Engineer: The target is the heme-binding domain of probable cytochrome b5 2 from Schizosaccharomyces pombe: EKTITVEEVLKHNTRDDLYIVVKDKVYDISKFLDAHPGGEEVLVDLAGRDASGPFEDVGHSEDAQELLEKFYIGNLL

The starting antibody Fv, with heavy (HC) and light (LC) chains each numbered sequentially, is: VH: EVQLQQSGAELARPGASVKLSCKASGYTITNTEMQWVKQRPGQGLEWIGAINPNSGGARYIQNFKGKATLTADKSSSTAYMQLSSLASEDSAVYYCARAIVYLLYAIVDYWGQGTSVTVSS VL: DIVMTQSPASLSMAIGEKVTIRCITSTDALFLLNWYQQKPGEPPKLLISESTKLQPGVPSRFSSSGYGTDFVFTIENMLSEDVADYYCLQSFVSPLTFGGGTKLEIK

Folding the sequences together gives this model.
């Protein structure tokens, strides 16, 4: 699998080019922003950053973790 | 606990505007969004749009663009919906409803009591 | 937009019978299908979220299952207090969309 540096993740911090990190995995959620059923703000606020805390704080189910994997692009180095 | 208190019934003439309010209490607005839903008499539920009370960002289904305008006052925890150019088909009960926003989805879990809007000649 | 087809539009059932309501989505909604009950003169109430997650205080005779595009809502042993309109709602993608509703009556 591809490995991605923190520096690389930080470059992907705009609405059109947006990565997040959850538990050392990197996800490209750029194409989901307009479709997010609760609005894009939750994702835009985490652009280019570690979203592990927010992910765990709201109590995501195993199904929610499976959904997240659809956007997986690599592991954080 | 959670309360969504909606403003009182409205009687309006065709072509007028009304502004409905939904005051939230009993929860923290972080990671929440306020939904607006229309229900005409004897008919089903129709999603209008939603507003993030923190950012003021609003989203609408296409049929309500230009008809509905959503705003929020963060300091009073109140969301508003203005309906413009009222016509008979706008006569309905309008609900506000809270959604809890997760990273990749949302759950609409609590509803206000509804506000009746009647458009008459 | 995900088009929701809910059936039947109305249903008459005797006390103690099993109620089955279906919701079909035009495209994949994954597990993000929710069920609401609306009694006359009241706002909708969330009964089941995320296809199968029963909300606190909701009796165990209510259940639901499904994933993707086919979802089923069930009431075991119907009671008179279950007379209401029922709606499915997909909350996978914006805009949120409701099914057309099912009016449940006592036979």
């Amino acid at each position: 699998e591809k490995t991605i540096t923190v520096e690389e993740v930080l470059k992907h911090n705009t609405r059109d080019d947006l990565y997040i990190v959850v538990k050392d995995k990197v996800y490209d959620i750029s194409k989901f922003l307009d479709a997010h059923p609760g609005g894009e703000e939750v994702l835009v606020d985490l652009a280019g950053r570690d979203a592990s805390g927010p992910f765990e704080d709201v109590g995501h189910s195993e199904d929610a973790q499976e959904l997240l994997e659809k956007f997986y692009i690599g592991n954080l180095l | 606990e959670v309360q969504l208190q909606q403003s009182g019934a409205e009687l309006a003439r065709p072509g007028a505007s009304v502004k409905l309010s939904c005051k939230a209490s009993g929860y923290t607005i972080t990671n929440t969004e306020m939904q607006w839903v229309k229900q005409r008499p004897g008919q089903g539920l129709e999603w209008i749009g939603a507003i993030n009370p923190n950012s003021g960002g609003a989203r609408y289904i296409q049929n309500f663009k230009g008809k509905a305008t959503l705003t929020a006052d963060k300091s009073s925890s109140t969301a508003y919906m203005q309906l413009s150019s009222l016509a008979s088909e706008d006569s309905a009960v309008y609900y506000c409803a809270r959604a809890i926003v997760y990273l990749l989805y949302a759950i609409v879990d609590y509803w206000g009591q509804g506000t009746s809007v009647t458009v008459s000649s | 937009d995900i088009v929701m087809t809910q059936s039947p539009a109305s249903l008459s059932m005797a006390i103690g019978e099993k109620v089955t309501i279906r919701c079909i989505t035009s495209t994949d909604a994954l597990f993000l299908l929710n069920w609401y009950q609306q009694k006359p003169g009241e706002p909708p109430k969330l009964l089941i979220s995320e296809s199968t997650k029963l909300q606190p205080g909701v009796p165990s005779r209510f259940s639901s299952s499904g994933y993707g595009t086919d979802f089923v809502f069930t009431i075991e042993n119907m009671l008179s207090e279950d007379v209401a309109d029922y709606y499915c709602l997909q909350s996978f993608v914006s805009p949120l969309t409701f099914g057309g509703g099912t009016k449940l009556e006592i036979k």

Analyst: Every structure here is a computed model of the complex, and every binding outcome is a prediction drawn from those models.

Engineer: The first variant has HC E33D in CDR-H1 and HC V101I in CDR-H3. Both original residues touch target G38, and the valine also meets target V42.

Analyst: It ranks higher and becomes the incumbent. Isoleucine keeps the valine's contacts, aspartate only grazes the target, and HC R59 gains a hydrogen bond to target G38's backbone. The shorter acid may give that arginine room, though neither edit is isolated.

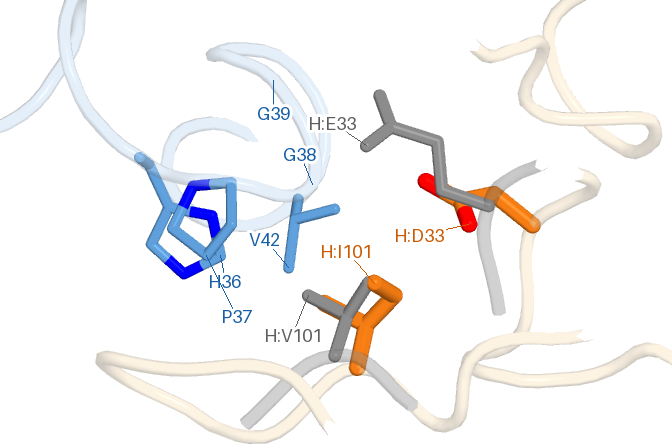
HC V101I and E33D near target G38 and V42, with old side chains gray, new ones orange and target residues blue. Dashes in these pictures mark polar contacts in a single prediction; only those that persist from model to model count as bonds in the text.

Engineer: What about HC L104F with LC S91Y? The leucine sits against target F32, L67, L68 and F71, and the CDR-L3 serine brushes target P37.

Analyst: That ranks far lower, with no reliable placement on the target. Either larger ring could crowd the interface.

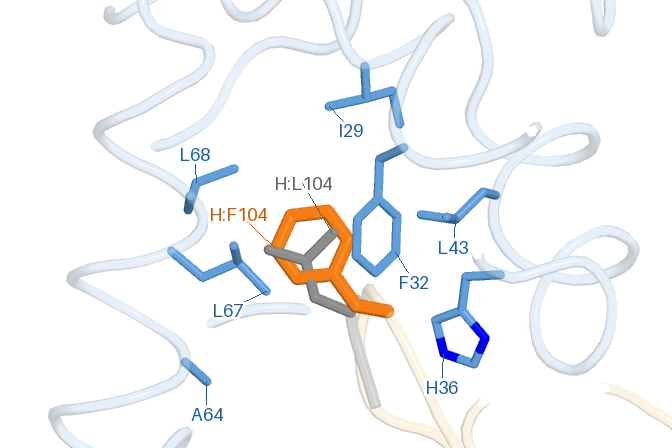
HC L104F among target F32, L67 and L68.

Engineer: And HC G57K with HC Y102K? The CDR-H2 glycine grazes target E41, while the tyrosine's backbone hydrogen-bonds to target H36.

Analyst: The modelled interaction gets weaker. HC K57 meets target R15, HC K102 only skims target V58, and the binder shifts, losing hydrogen bonds to target H36 and E41. Either lysine might drive that shift.

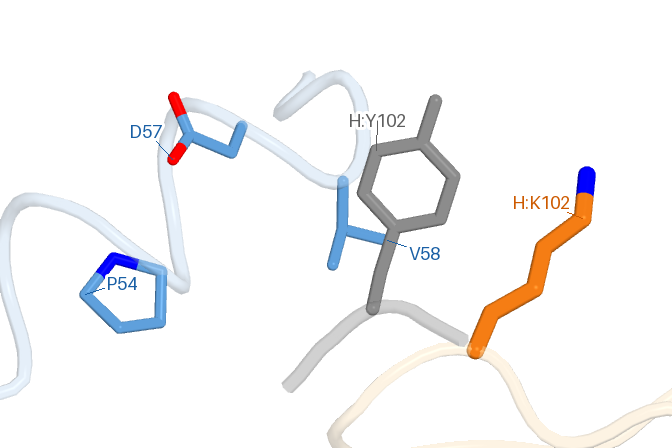
HC Y102K beside target P54, D57 and V58.

Engineer: How does HC A106V fare alone? This CDR-H3 alanine rests on target P37.

Analyst: It ranks higher and is kept. Valine still meets target P37, probably covering its nonpolar ring more fully, although HC I101 loses contact with target G38.

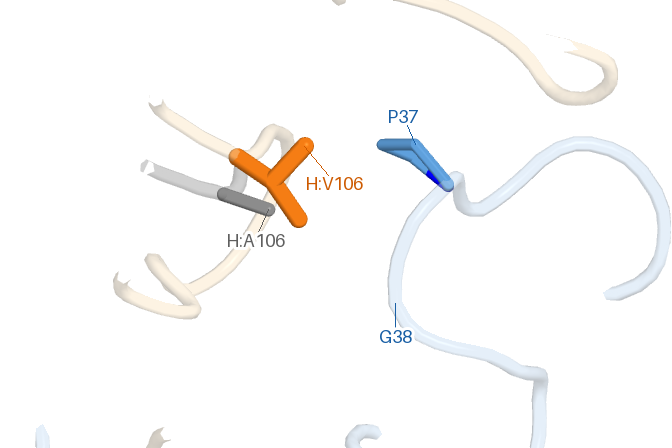
HC A106V beside target P37 and G38.

Engineer: Next is HC L103D with LC L30F, S91H and S94R. HC L103 contacts target I20, L43, F55, H60 and L68, and its backbone hydrogen-bonds to target H36 and H60. LC L30 meets target L67 and K70, LC S91 grazes target P37, and LC S94 shares a backbone hydrogen bond with target A35.

Analyst: The variant ranks far lower and yields no trustworthy complex. Burying a charge among hydrophobic residues is probably costly, but the LC edits may contribute.

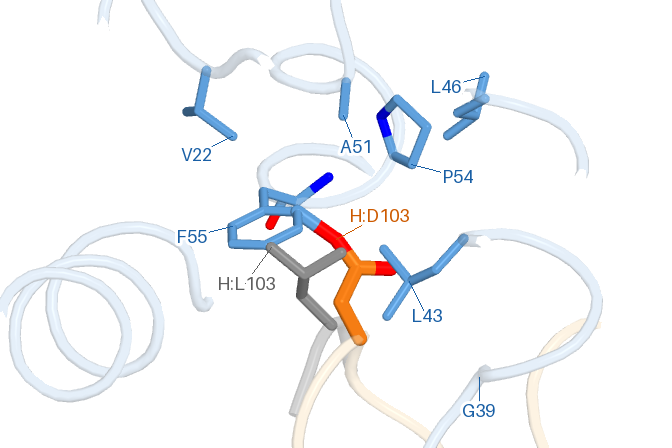
HC L103D near target L43, L46 and F55.

Engineer: What of HC R59S with HC I101E? The CDR-H2 arginine hydrogen-bonds to the backbone of target P37 and G38, and the isoleucine touches target V42.

Analyst: The modelled interaction gets much weaker, and the binder's position is uncertain. Losing the arginine's reach and putting an acid against valine are both plausible causes.

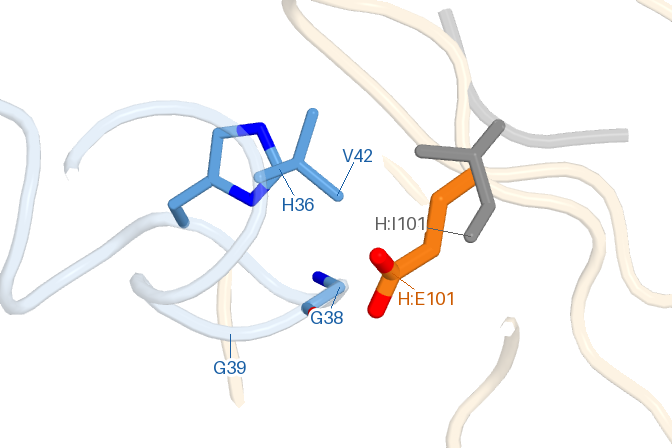
HC I101E near target G38, G39 and V42.

Engineer: Consider HC Y102A and Y105A with LC L30P and F31W. HC Y102 lies against target V58 and H60, and HC Y105 against target A64. The CDR-L1 pair covers target D63, A64, L67 and K70.

Analyst: This ranks far below the incumbent. HC A102 keeps its backbone hydrogen bond but loses target H60, and HC A105 leaves target A64. LC P30 retains only target L67, and LC W31 only target D63. Thinner packing overall likely explains the drop.

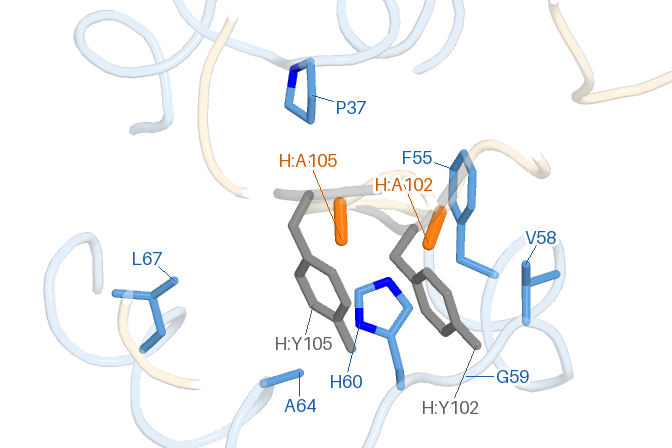
HC Y102A and Y105A near target V58, H60 and A64.

Engineer: How about HC L103Y with LC K53Q? The leucine fills the pocket by target F55, and the CDR-L2 lysine skims target S61.

Analyst: It ranks much lower, with no dependable pose. Tyrosine may be too bulky or polar for that pocket, though its effect isn't isolated.

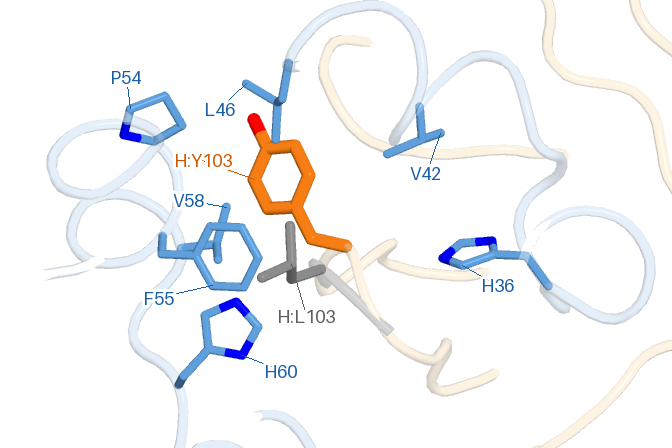
HC L103Y among target H36, F55 and H60.

Engineer: Now take HC I29F and S55H with LC L32V and S94L. HC I29 has no stable target contact, HC S55 hydrogen-bonds to target E41, LC L32 brushes target L67, and LC S94 bonds to target A35 through the backbone.

Analyst: The modelled interaction gets stronger, so all four carry forward. HC H55 rests on target E41 and hydrogen-bonds to target D45. LC L94 keeps the backbone bond and adds packing against target A35, H36 and P37. These longer side chains may explain the gain, since HC F29 and LC V32 make no lasting contact, but the credit stays shared.

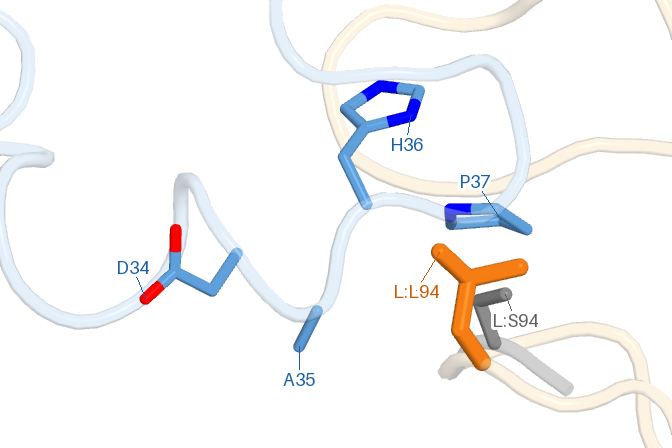
LC S94L beside target A35, H36 and P37.

Engineer: What happens with HC L103S and LC K53S? Again, the leucine occupies the hydrophobic pocket and the lysine grazes target S61.

Analyst: The variant ranks far lower. HC S103 keeps only its backbone bond to target H36 and contact with target F55, while LC S53 has no steady partner. Serine probably leaves the pocket underfilled.

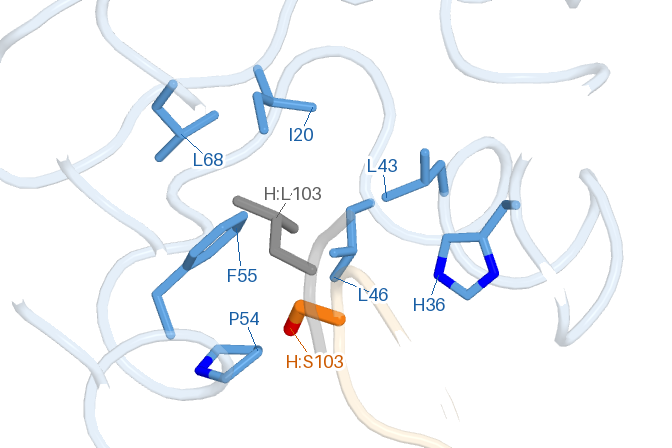
HC L103S among target I20, L43, F55 and L68.

Engineer: And HC R59Q alone? The arginine lies along target G38 and G39, donating hydrogen bonds to that loop's backbone.

Analyst: The modelled interaction gets weaker. Glutamine loses those bonds and scarcely reaches target G39, suggesting that this position needs arginine's length and donor groups.

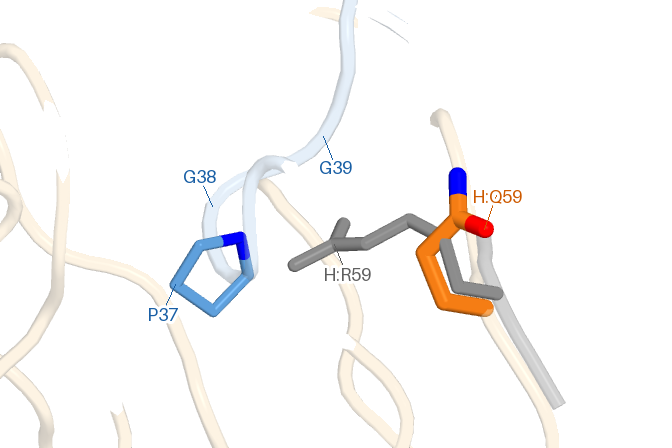
HC R59Q beside target P37, G38 and G39.

Engineer: What about HC L103W with LC L94P? The HC leucine sits in the pocket, and the LC leucine covers target A35 through P37, with a backbone bond to the alanine.

Analyst: It ranks far lower, and no convincing pose emerges. Tryptophan could overfill the pocket, and proline lacks the backbone NH that the bond may require.

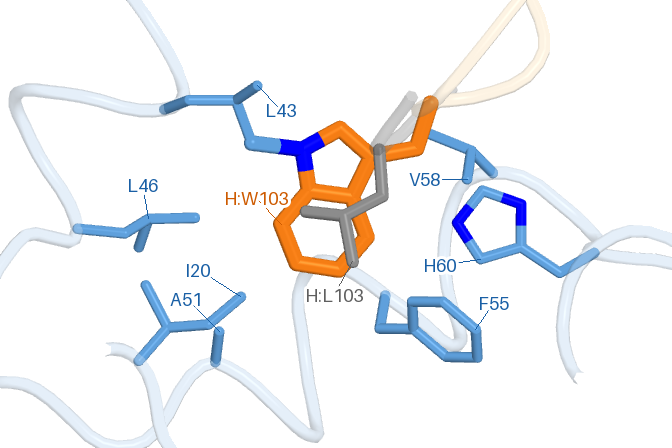
HC L103W among target I20, L43, F55 and H60.

Engineer: Next are LC L30A and S51A. The leucine touches target L67, and the CDR-L2 serine has no consistent target contact.

Analyst: This ranks higher and becomes the incumbent. LC A30 only brushes target L67, and LC A51 still has no steady partner. The contacts don't explain the gain.

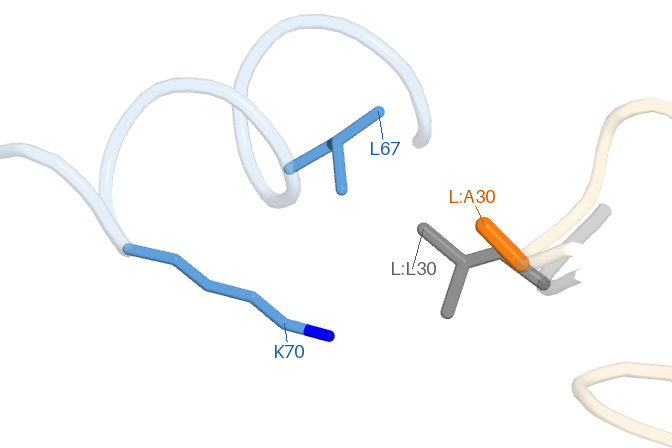
LC L30A beside target L67 and K70.

Engineer: How do HC Y105R and LC F92L fare? The tyrosine meets target A64, and the CDR-L3 phenylalanine meets target F32 and L67.

Analyst: The modelled interaction gets much weaker. Arginine forms a salt bridge with target D57, but LC L92 makes only glancing contacts. HC Y102 loses target V58 and H60, and HC L103 loses its backbone bond to target H60. The salt bridge apparently cannot repay that disruption.

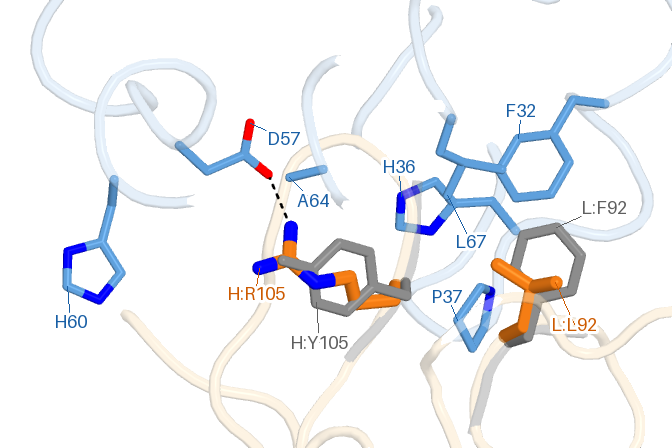
HC Y105R and LC F92L near target F32, D57, A64 and L67.

Engineer: And HC G57R with HC L104V? The glycine skims target E41, and the leucine contacts target F32, L67, L68 and F71.

Analyst: That ranks far lower. Arginine pairs with target E40 but approaches the like-charged target R15, and valine retains only target F32. Hydrogen bonds from HC H55 to target D45 and HC R59 to target G38 also disappear. Repulsion and lost packing may both matter.

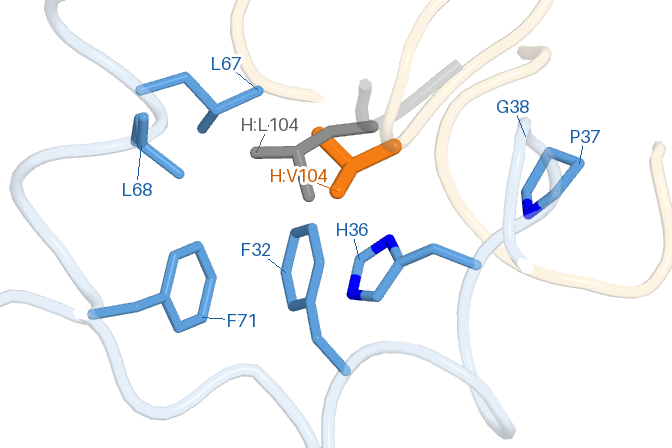
HC L104V among target F32, L67, L68 and F71.

Engineer: What about HC L103K and L104V with LC A30P and F31W? The leucines occupy the pocket and the patch by target F71. LC A30 grazes target L67, and LC F31 covers target D63, A64 and L67.

Analyst: It ranks far below the incumbent, without a reliable pose. A buried lysine and a shortened neighbor are plausible liabilities, but the four edits cannot be separated.

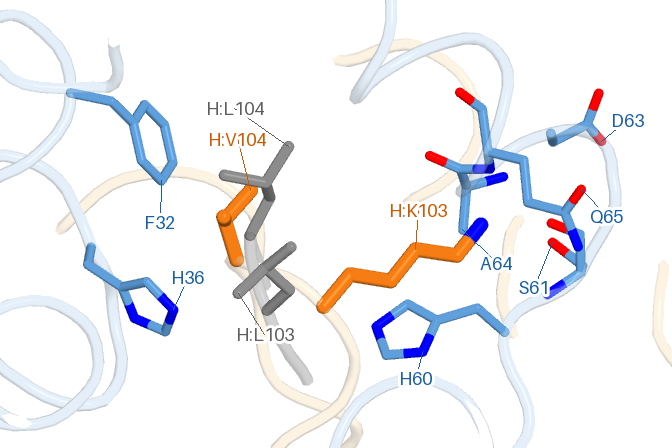
HC L103K and L104V, laid onto the earlier design's pose, near target F32, H36, H60 and A64.

Engineer: Which design is best overall?

Analyst: The incumbent carrying HC I29F, E33D, S55H, V101I and A106V with LC L30A, L32V, S51A and S94L ranks far higher than the start, and its predicted interface is confident. Its sequence is: VH: EVQLQQSGAELARPGASVKLSCKASGYTFTNTDMQWVKQRPGQGLEWIGAINPNHGGARYIQNFKGKATLTADKSSSTAYMQLSSLASEDSAVYYCARAIIYLLYVIVDYWGQGTSVTVSS VL: DIVMTQSPASLSMAIGEKVTIRCITSTDAAFVLNWYQQKPGEPPKLLISEATKLQPGVPSRFSSSGYGTDFVFTIENMLSEDVADYYCLQSFVLPLTFGGGTKLEIK

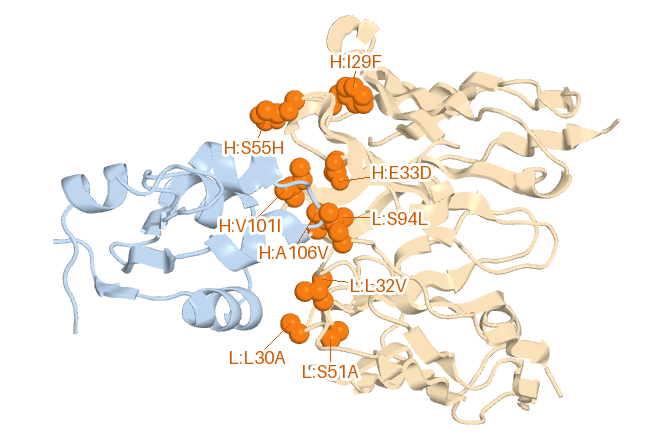
The final complex, with the target pale blue, the binder pale orange and side chains that differ from the start as orange spheres.

Engineer: What does this target want from a binder?

Analyst: The predictions favor a hydrophobic CDR-H3, with leucine at HC 103 in the pocket by target I20, L43 and F55, and leucine at HC 104 against target F32, L67, L68 and F71. Around them, the best design keeps aromatics at HC 102 and 105 and LC 31 and 92, and has isoleucine at HC 101 on target V42.

Along the target's P37 loop, the predictions favor arginine at HC 59 for backbone hydrogen bonds and valine at HC 106 for packing, each supported by a single edit. Leucine at LC 94 and histidine at HC 55, reaching target D45, look useful, though they arrive with other edits.

They disfavor variants that put charged, tiny or aromatic residues at HC 103, resize HC 104, make HC 101 acidic, add positive charge at HC 57 or strip the surrounding aromatics. Those warnings all come from combined edits, so each position's share remains an inference.